# Side-chain swaps in a nanobody against a clostridial hydrolase

The starting design was a nanobody modelled against an SGNH/GDSL hydrolase family protein from Clostridium sp., with all three CDR loops in contact. Every structure and binding effect described here was calculated, and none was measured.

Target sequence: MINSVYVYGDSILRGTILDSSKKTYYSMKENIAQKLQEKFNICVNNKSKFGRTILKGAREIKAMLRKNEECDLVVLEYGGNDCDHRWCEVSINPEGEHIPNTPIDIFEKVYNEIISEIKSKGIQVAVTSLPPIDSERYFNWVTQNGLNKDNVLMWLKDKQTIAHYQELYSLTATKVALQNNCIYIDIRSEFLKQRDYREFMCEDGIHPNEKGQQLIEETISKYLNSHIAI

Starting nanobody: QVQLQESGGGVVGPGGSLRLACAFSGRTSDILVVAWFRQTPGEERDFVAAISLSSGTTSYGDFVEGRFTITRDNAKNTVNLQMNFLKPEDTADYYCAAQSDRYYGGVVAYWGQGTQVTVSS

Here is the predicted structure of the unmutated complex.
């Protein structure tokens, strides 16, 4: 019986939206936590935060586990910030080596380790895939604040490389979920089923807009329905 | 936050030299790159030069052609732009920018007020 759920993730599950007119981010007042609480009559603690990598997330989860707070399920959503790069460094040195914020092998290792730790406490784990991103929008978004666009493109070779990196991390999260017998929540496929998923994304190409956030909430609710008592 | 102050602009004849300085203060530990841009009225900002605060790697715009040198003074939190063999087309407002990463949302840039460079015959 699942009565207490913790959500650990980044801006995606936090419900972060780009305000295009102000060029600033805000978090929706009602996010996945409120929707799950209303639908299933359970307690949900959303600990997701803008900008989280799995490295920072794992430390926060370990701290929560040490407190022995009541928790039946942890929902995990990481990879978007892990796969990202220091674009200002790419801009200044396009011929150099640039690694993502969390190298893929470390991302996979830490994901496996934190899942094992959660399960060792008798807590169930759900892992999400990542929504797809729009490489063109994101390239324009990251380079608009004084970066050398030609240098960034020189390093990337193709703007689509941005999406391919993120896709690799989403596939790795899927692999980790399956290998550890987690509840798997496939957000990515629900976006890709849309005629044009880019209509569900903000101007920055990486954050779901309000319609995209609704799709995420519906998807998580659907996948968890068979695991949470009605 | 991060505050930037440019200095060293002025009027000089063709072939002359100027040394611009960008002093930055505040929460500087997050700053990865300091860059110079220039802008003439009615035009977009042109990239002039940049330096990585961690590696010291430098980059220059094509029009610089070896005439400018960007350096840093870690002890004073200052980045300098030595401009030699100035041409009338180098006349512009010169802006310093400090750049840091944004979590999953691009690059944040902090801009100075600018300093005017005029190359007159």
């Amino acid at each position: 019986m699942i009565n207490s759920v913790y959500v650990y993730g980044d801006s995606i599950l936090r419900g972060t939206i780009l305000d295009s007119s102000k060029k600033t981010y805000y978090s929706m007042k009602e996010n996945i936590a409120q929707k799950l609480q209303e639908k299933f009559n359970i307690c949900v603690n959303n600990k997701s935060k803008f900008g989280r990598t799995i490295l920072k997330g794992a430390r926060e989860i370990k701290a929560m586990l040490r407190k022995n707070e009541e928790c039946d399920l942890v929902v995990l959503e990481y990879g978007g910030n892990d796969c990202d790069h220091r674009w200002c460094e790419v801009s200044i040195n396009p011929e150099g080596e640039h690694i993502p914020n969390t190298p893929i092998d470390i991302f996979e290792k830490v994901y496996n380790e934190i899942i094992s730790e959660i399960k060792s406490k008798g807590i169930q784990v759900a892992v999400t895939s990542l929504p797809p991103i729009d490489s063109e929008r994101y390239f324009n978004w990251v380079t608009q604040n004084g970066l050398n666009k030609d240098n960034v493109l020189m390093w990337l070779k193709d703007k689509q490389t941005i999406a391919h990196y993120q896709e690799l991390y989403s596939l790795t999260a899927t692999k980790v979920a399956l290998q550890n017998n987690c509840i798997y929540i496939d957000i990515r496929s629900e976006f890709l089923k849309q005629r044009d998923y880019r209509e569900f994304m903000c101007e920055d190409g990486i954050h779901p807009n309000e319609k995209g956030q609704q799709l995420i909430e519906e998807t998580i609710s659907k996948y968890l329905n068979s695991h949470i008592a009605i | 936050q991060v505050q930037l102050q440019e200095s060293g602009g002025g009027v000089v004849g063709p072939g002359g030299s100027l040394r611009l300085a960008c002093a930055f203060s505040g929460r500087t530990s997050d700053i990865l790159v300091v860059a110079w841009f220039r802008q003439t009225p009615g035009e977009e900002r042109d990239f002039v030069a940049a330096i990585s605060l961690s590696s010291g790697t430098t980059s220059y715009g094509d029009f610089v052609e070896g005439r400018f040198t960007i350096t840093r003074d870690n002890a004073k939190n200052t980045v300098n732009l030595q401009m030699n063999f100035l041409k009338p087309e180098d006349t512009a407002d010169y802006y310093c920018a400090a750049q840091s990463d944004r979590y999953y949302g691009g690059v944040v840039a902090y801009w100075g007020q600018g300093t005017q460079v005029t190359v007159s015959s």

Residues are numbered sequentially along each chain, without an antibody numbering scheme. CDR1 and CDR2 lay against a helical stretch of the target around Cys88, Glu89 and Ile92. CDR3 spread across target loops bearing Phe50, Asn81, Arg86 and Asn145, while the nanobody's framework residue Phe37 rested on target Gly146. Each swap was made in the best design so far, the current lead, and compared with it.

## Asp101 to His

Asp101, in CDR3, lay against target Arg86 and formed a salt bridge with it. Introducing His greatly raised the predicted affinity, and this design became the current lead. The histidine made no steady target contact, so the contacts did not explain the gain. An exposed salt bridge can be worth little once the cost of shedding water is paid.

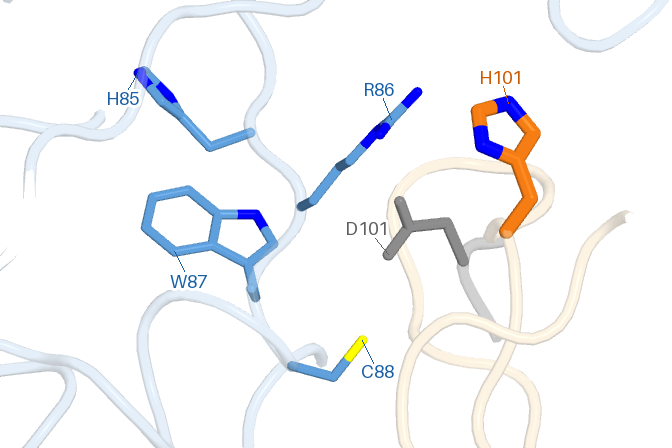
Asp101 to His near target His85, Arg86 and Trp87, with the old side chain gray, the new one orange and target residues blue. In every panel, a dashed line is a polar contact in that particular model; the text follows the consensus of the predictions, so the two can differ.

## Tyr104 to Ile

In the current lead, CDR3's Tyr104 had settled against target Tyr25, Phe50 and His207. The swap to Ile probably left the nanobody binding less tightly in the model, and it was dropped. Ile104 touched target Asn81 and Ile206, and its backbone hydrogen-bonded to Asn81. A side chain that branches next to the backbone may have fitted this loop poorly.

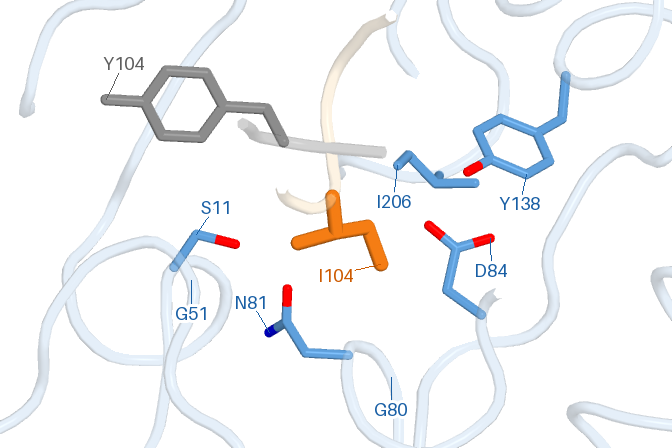
Tyr104 to Ile near target Gly80, Asn81 and Ile206.

## Leu32 to Tyr

Leu32, in CDR1, packed against target Arg86 and Cys88. Placing Tyr there was expected to make binding weaker, so Leu stayed. The ring reached the same two residues, suggesting that its extra bulk and hydroxyl group found no useful partner.

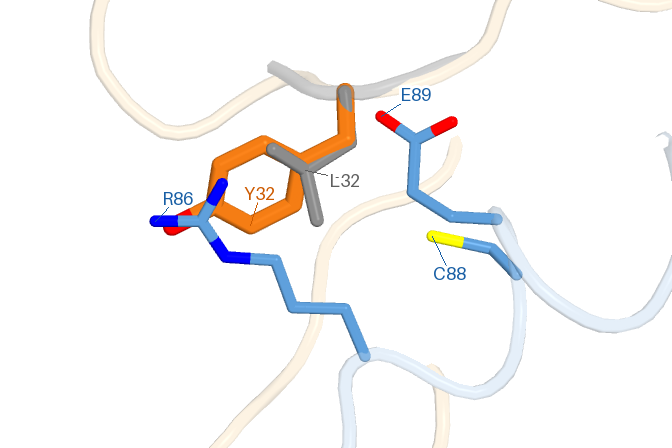
Leu32 to Tyr beside target Arg86, Cys88 and Glu89.

## Ser52 to Glu

Ser52, in CDR2, hydrogen-bonded to target Glu89. With Glu in its place, the nanobody was predicted to fall far short of the current lead, and the swap was discarded. No reliable binding arrangement emerged. A small hydrogen-bond donor had given way to a longer, negative side chain, which plausibly crowded and repelled Glu89.

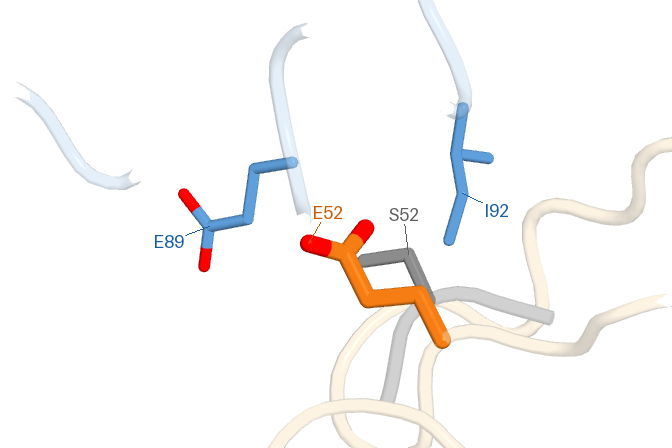
Ser52 to Glu beside target Glu89 and Ile92.

## Gln99 to Tyr

Gln99, in CDR3, touched target Cys88 and hydrogen-bonded to the backbone of target Asn145. Were Tyr adopted, the calculations indicated, the target would be held more tightly, and this design became the current lead. Tyr99 preserved both interactions and added packing against target Asn145 and Leu147, while the backbone of nanobody Gly106 gained a hydrogen bond to target Tyr138. Tyrosine probably suited the site by offering a broad nonpolar face while still reaching the polar partner.

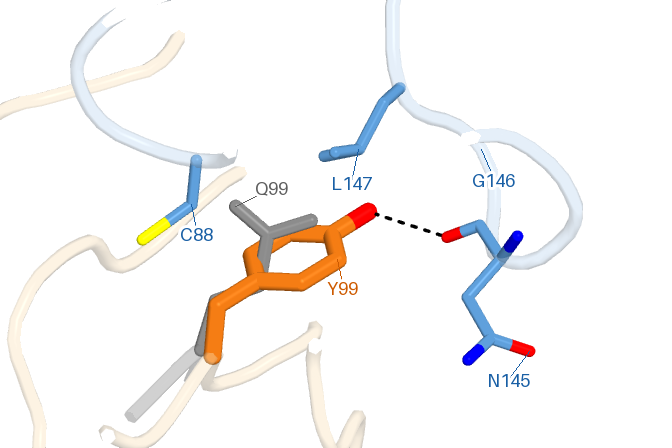
Gln99 to Tyr among target Cys88, Asn145, Gly146 and Leu147.

## Leu32 to Ile

CDR1's Leu32 still rested on target Arg86 and Cys88. Introducing its isomer Ile lowered the computed affinity, and Leu was retained. Ile32 kept the same partners, but CDR3 shifted, gaining contacts with target Gly80, His85 and Ile206 and losing the bond from Gly106 to target Tyr138. Since Tyr had also fared worse, leucine's particular shape seemed to matter.

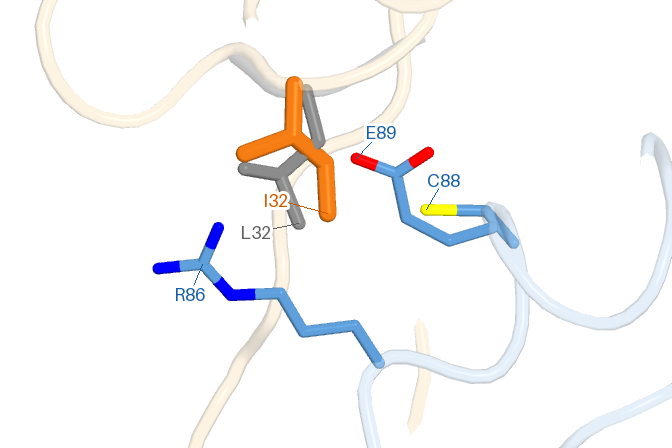
Leu32 to Ile beside target Arg86, Cys88 and Glu89.

## Tyr103 to Phe

Tyr103, in CDR3, lay against target Gly51. Changing it to Phe probably left the modelled binding about as tight, and the current lead stood. Phe103 met Gly51 through a hydrogen bond between the two backbones. The tyrosine hydroxyl apparently contributed little in this setting.

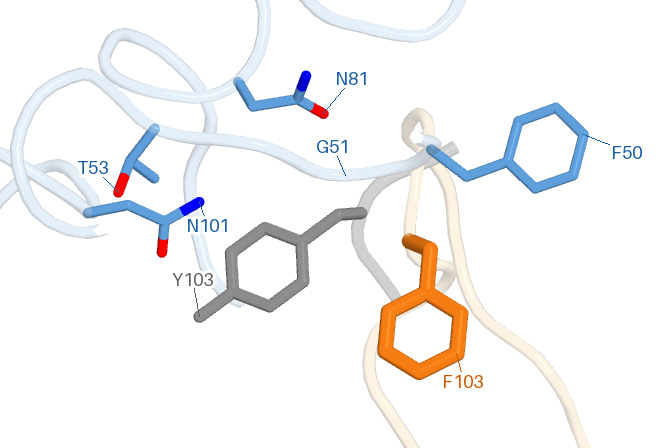
Tyr103 to Phe near target Phe50, Gly51 and Thr53.

## Ser52 to Arg

CDR2's Ser52, the hydrogen-bond partner of target Glu89, was next replaced with Arg. This was expected to make binding much weaker, and Ser was kept. Arg52 did form a salt bridge with Glu89, and nanobody Gly105 gained a backbone bond to target Trp141. However, nanobody Thr57 lost contact with target Asn93, and Gly106 with target Tyr138. Long side chains of both charges had now fared badly, pointing to limited room more than to charge.

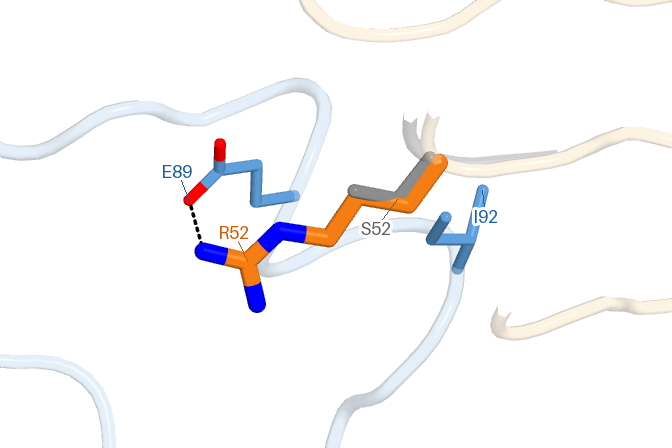
Ser52 to Arg beside target Glu89 and Ile92.

## Tyr103 to Leu

Tyr103, the CDR3 residue resting on target Gly51, was changed to Leu. With Leu in place, the nanobody appeared in the calculations to match the current lead, which was retained. Leu103 also packed on Gly51, while nanobody Tyr104 picked up target Gly80 and Gly106 lost its bond to target Tyr138. An aromatic ring seemed unnecessary for covering this patch.

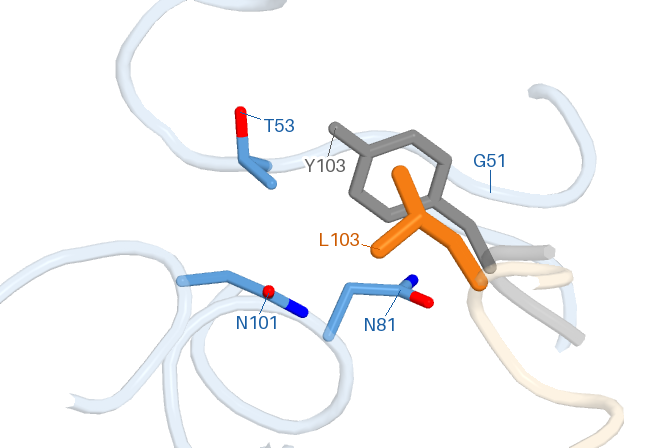
Tyr103 to Leu near target Gly51, Thr53 and Asn81.

## Val33 to Tyr

Val33, in CDR1, nestled among target Cys88, Glu89 and Ile92. Were Tyr adopted, the target was predicted to be held far more weakly, so the swap was rejected. The complex could not be modelled with confidence. Valine already lay close against the helix, and a large ring probably had nowhere to go.

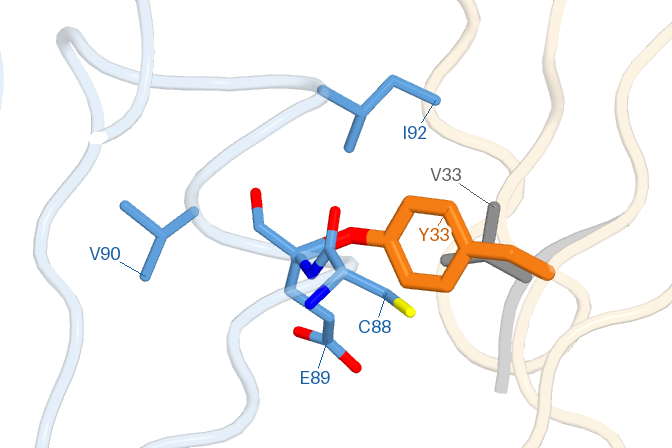
Val33 to Tyr against target Cys88, Glu89 and Ile92.

## Ser59 to Phe

Ser59, in CDR2, touched target Ile92. Introducing Phe sharply lowered the predicted affinity, and Ser remained. Again no dependable pose was found. Although isoleucine is a natural partner for a hydrophobic ring, the gap was probably too narrow for one.

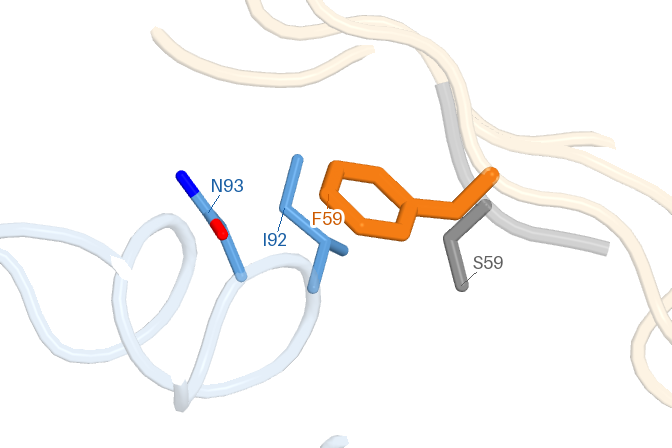
Ser59 to Phe beside target Ile92 and Asn93.

## Gly106 to Asn

Gly106, in CDR3, hydrogen-bonded through its backbone to target Tyr138. The swap to Asn probably left computed binding about as tight, and it was not carried forward. Asn106 only grazed target Tyr25, and the neighbouring Gly105 took over the bond to Tyr138. Nanobody Tyr104 exchanged target Phe50 for Gly80 and Ile206. The loop seemed to absorb the swap by rearranging.

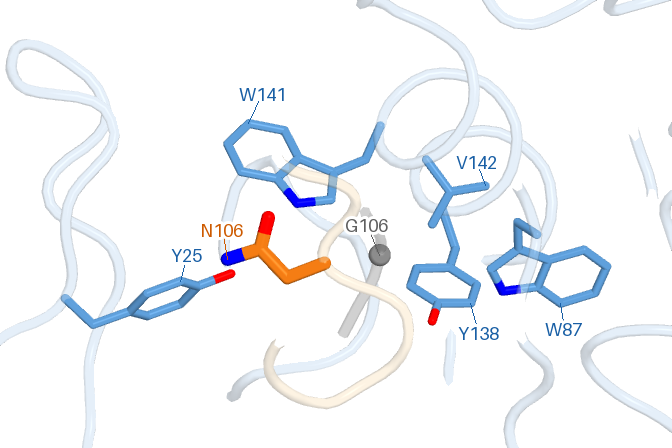
Gly106 to Asn near target Tyr25, Tyr138 and Trp141.

## Tyr99 to Ile

CDR3's Tyr99 packed against target Cys88, Asn145 and Leu147 and bonded to the Asn145 backbone. Putting Ile there was expected to make binding much weaker, so Tyr was kept. Ile99 touched target Cys88, Gly146 and Leu147 but lost the hydrogen bond, and contacts shifted in all three CDRs. Both Gln and Tyr had supplied that bond, suggesting that nonpolar packing alone was insufficient.

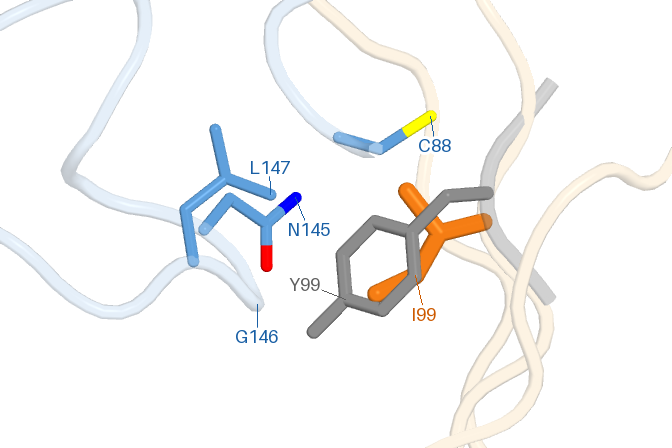
Tyr99 to Ile among target Cys88, Asn145, Gly146 and Leu147.

## Tyr104 to Gly

Tyr104, in CDR3, lay against target Tyr25, Phe50 and His207. With Gly in its place, the nanobody was predicted to outbind the current lead by a wide margin, and this design took over as lead. Gly104 made a backbone hydrogen bond to target Asn81. Its neighbours also gained contacts: His101 with target Asp84, Arg102 with target Phe50, and Tyr103 through a hydrogen bond to target Arg86. Removing the side chain probably gave the loop the room and flexibility to seat itself better.

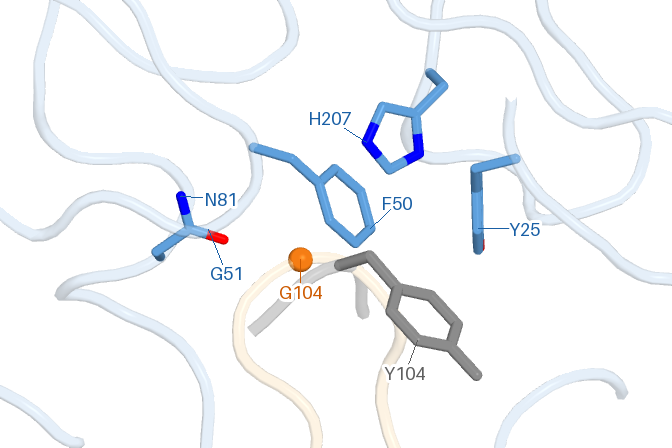
Tyr104 to Gly near target Tyr25, Phe50, Asn81 and His207.

## His101 to Asn

CDR3's His101 now packed against target Asp84 and Arg86 and hydrogen-bonded to the target's own Asn101. Were the histidine exchanged for Asn, the modelled hold on the target would be weaker, so His stayed. The new side chain touched Arg86 and bonded to the backbone of target His85, but its other contacts went, as did the bond from nanobody Tyr103 to Arg86. The imidazole ring may have filled this site better than the smaller Asn or Asp.

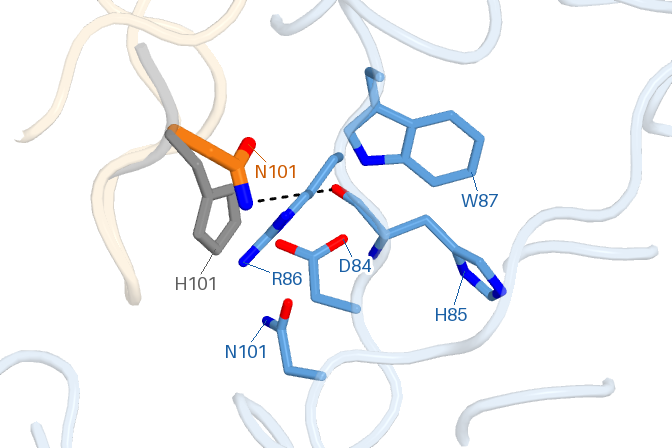
Nanobody His101 to Asn near target Asp84, His85, Arg86 and Asn101.

## Gly104 to Ile

CDR3's Gly104 met the target through its backbone bond to Asn81. Introducing Ile greatly lowered the predicted affinity, and Gly was retained. Ile104 kept that bond and packed against target Gly80, Asn81, Ile206 and His207. Yet His101 lost target Asp84 and Asn101, turning to His85, and Tyr103 lost its bond to target Arg86. Filling this space apparently displaced the rest of the loop, at a cost the added packing could not repay.

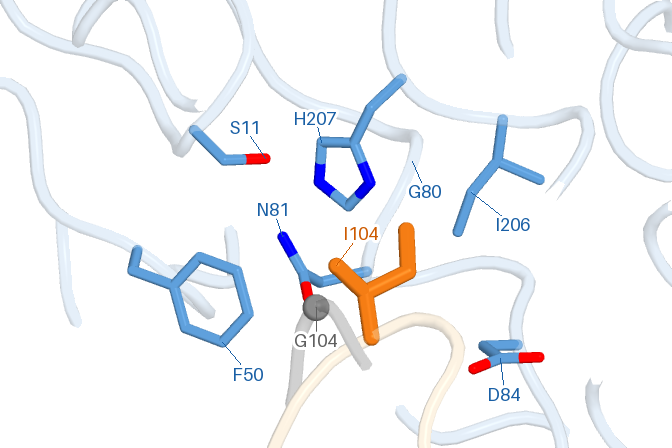
Gly104 to Ile among target Gly80, Asn81, Ile206 and His207.

## Gly105 to Glu

Gly105, in CDR3, hydrogen-bonded through its backbone to target Trp141. The swap to Glu probably left predicted binding about as tight, and the current lead was kept. Glu105 preserved the bond and touched target Tyr25, while nanobody Ser59 lost contact with target Ile92 and Arg102 with target Phe50. These changes may have roughly cancelled.

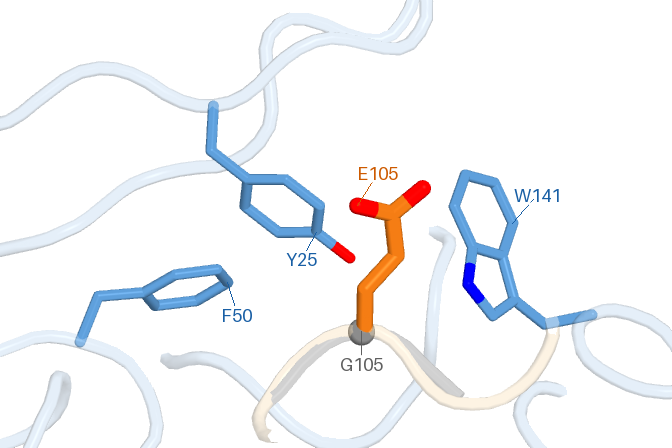
Gly105 to Glu near target Tyr25, Phe50 and Trp141.

## The resulting design and what the target favors

The best design carried three CDR3 swaps: Gln99 to Tyr, Asp101 to His and Tyr104 to Gly. Its interface was modelled with confidence, and it was predicted to bind far more tightly than the starting design.

Final nanobody: QVQLQESGGGVVGPGGSLRLACAFSGRTSDILVVAWFRQTPGEERDFVAAISLSSGTTSYGDFVEGRFTITRDNAKNTVNLQMNFLKPEDTADYYCAAYSHRYGGGVVAYWGQGTQVTVSS

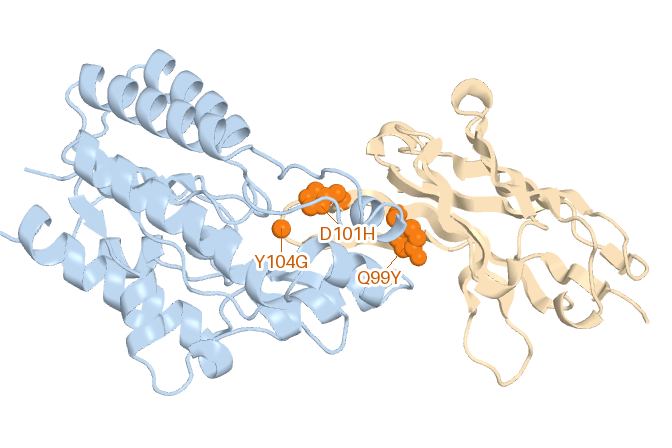
The final complex, with the target pale blue, the nanobody pale orange and the side chains that differ from the start as orange spheres.

Against the target's helix at Cys88, Glu89 and Ile92, the predictions favored the original nanobody residues: Leu32, a compact Val33, and small serines at 52 and 59. They argued against enlarging any of these, even to gain a salt bridge.

In CDR3, they favored Tyr at 99, combining packing on target Cys88 and Leu147 with a hydrogen bond to the Asn145 backbone, and His at 101, beside target Asp84 and Arg86. At 104 they favored Gly, which bonded to target Asn81 while apparently leaving its neighbours free to settle. Positions 103, 105 and 106 tolerated the swaps tried without benefit, although 103 and 106 were tested only before Gly104 was present. The choices to avoid were a purely nonpolar residue such as Ile at 99, Asp or Asn at 101, and bulk at 104, where more contact with the target did not mean tighter predicted binding.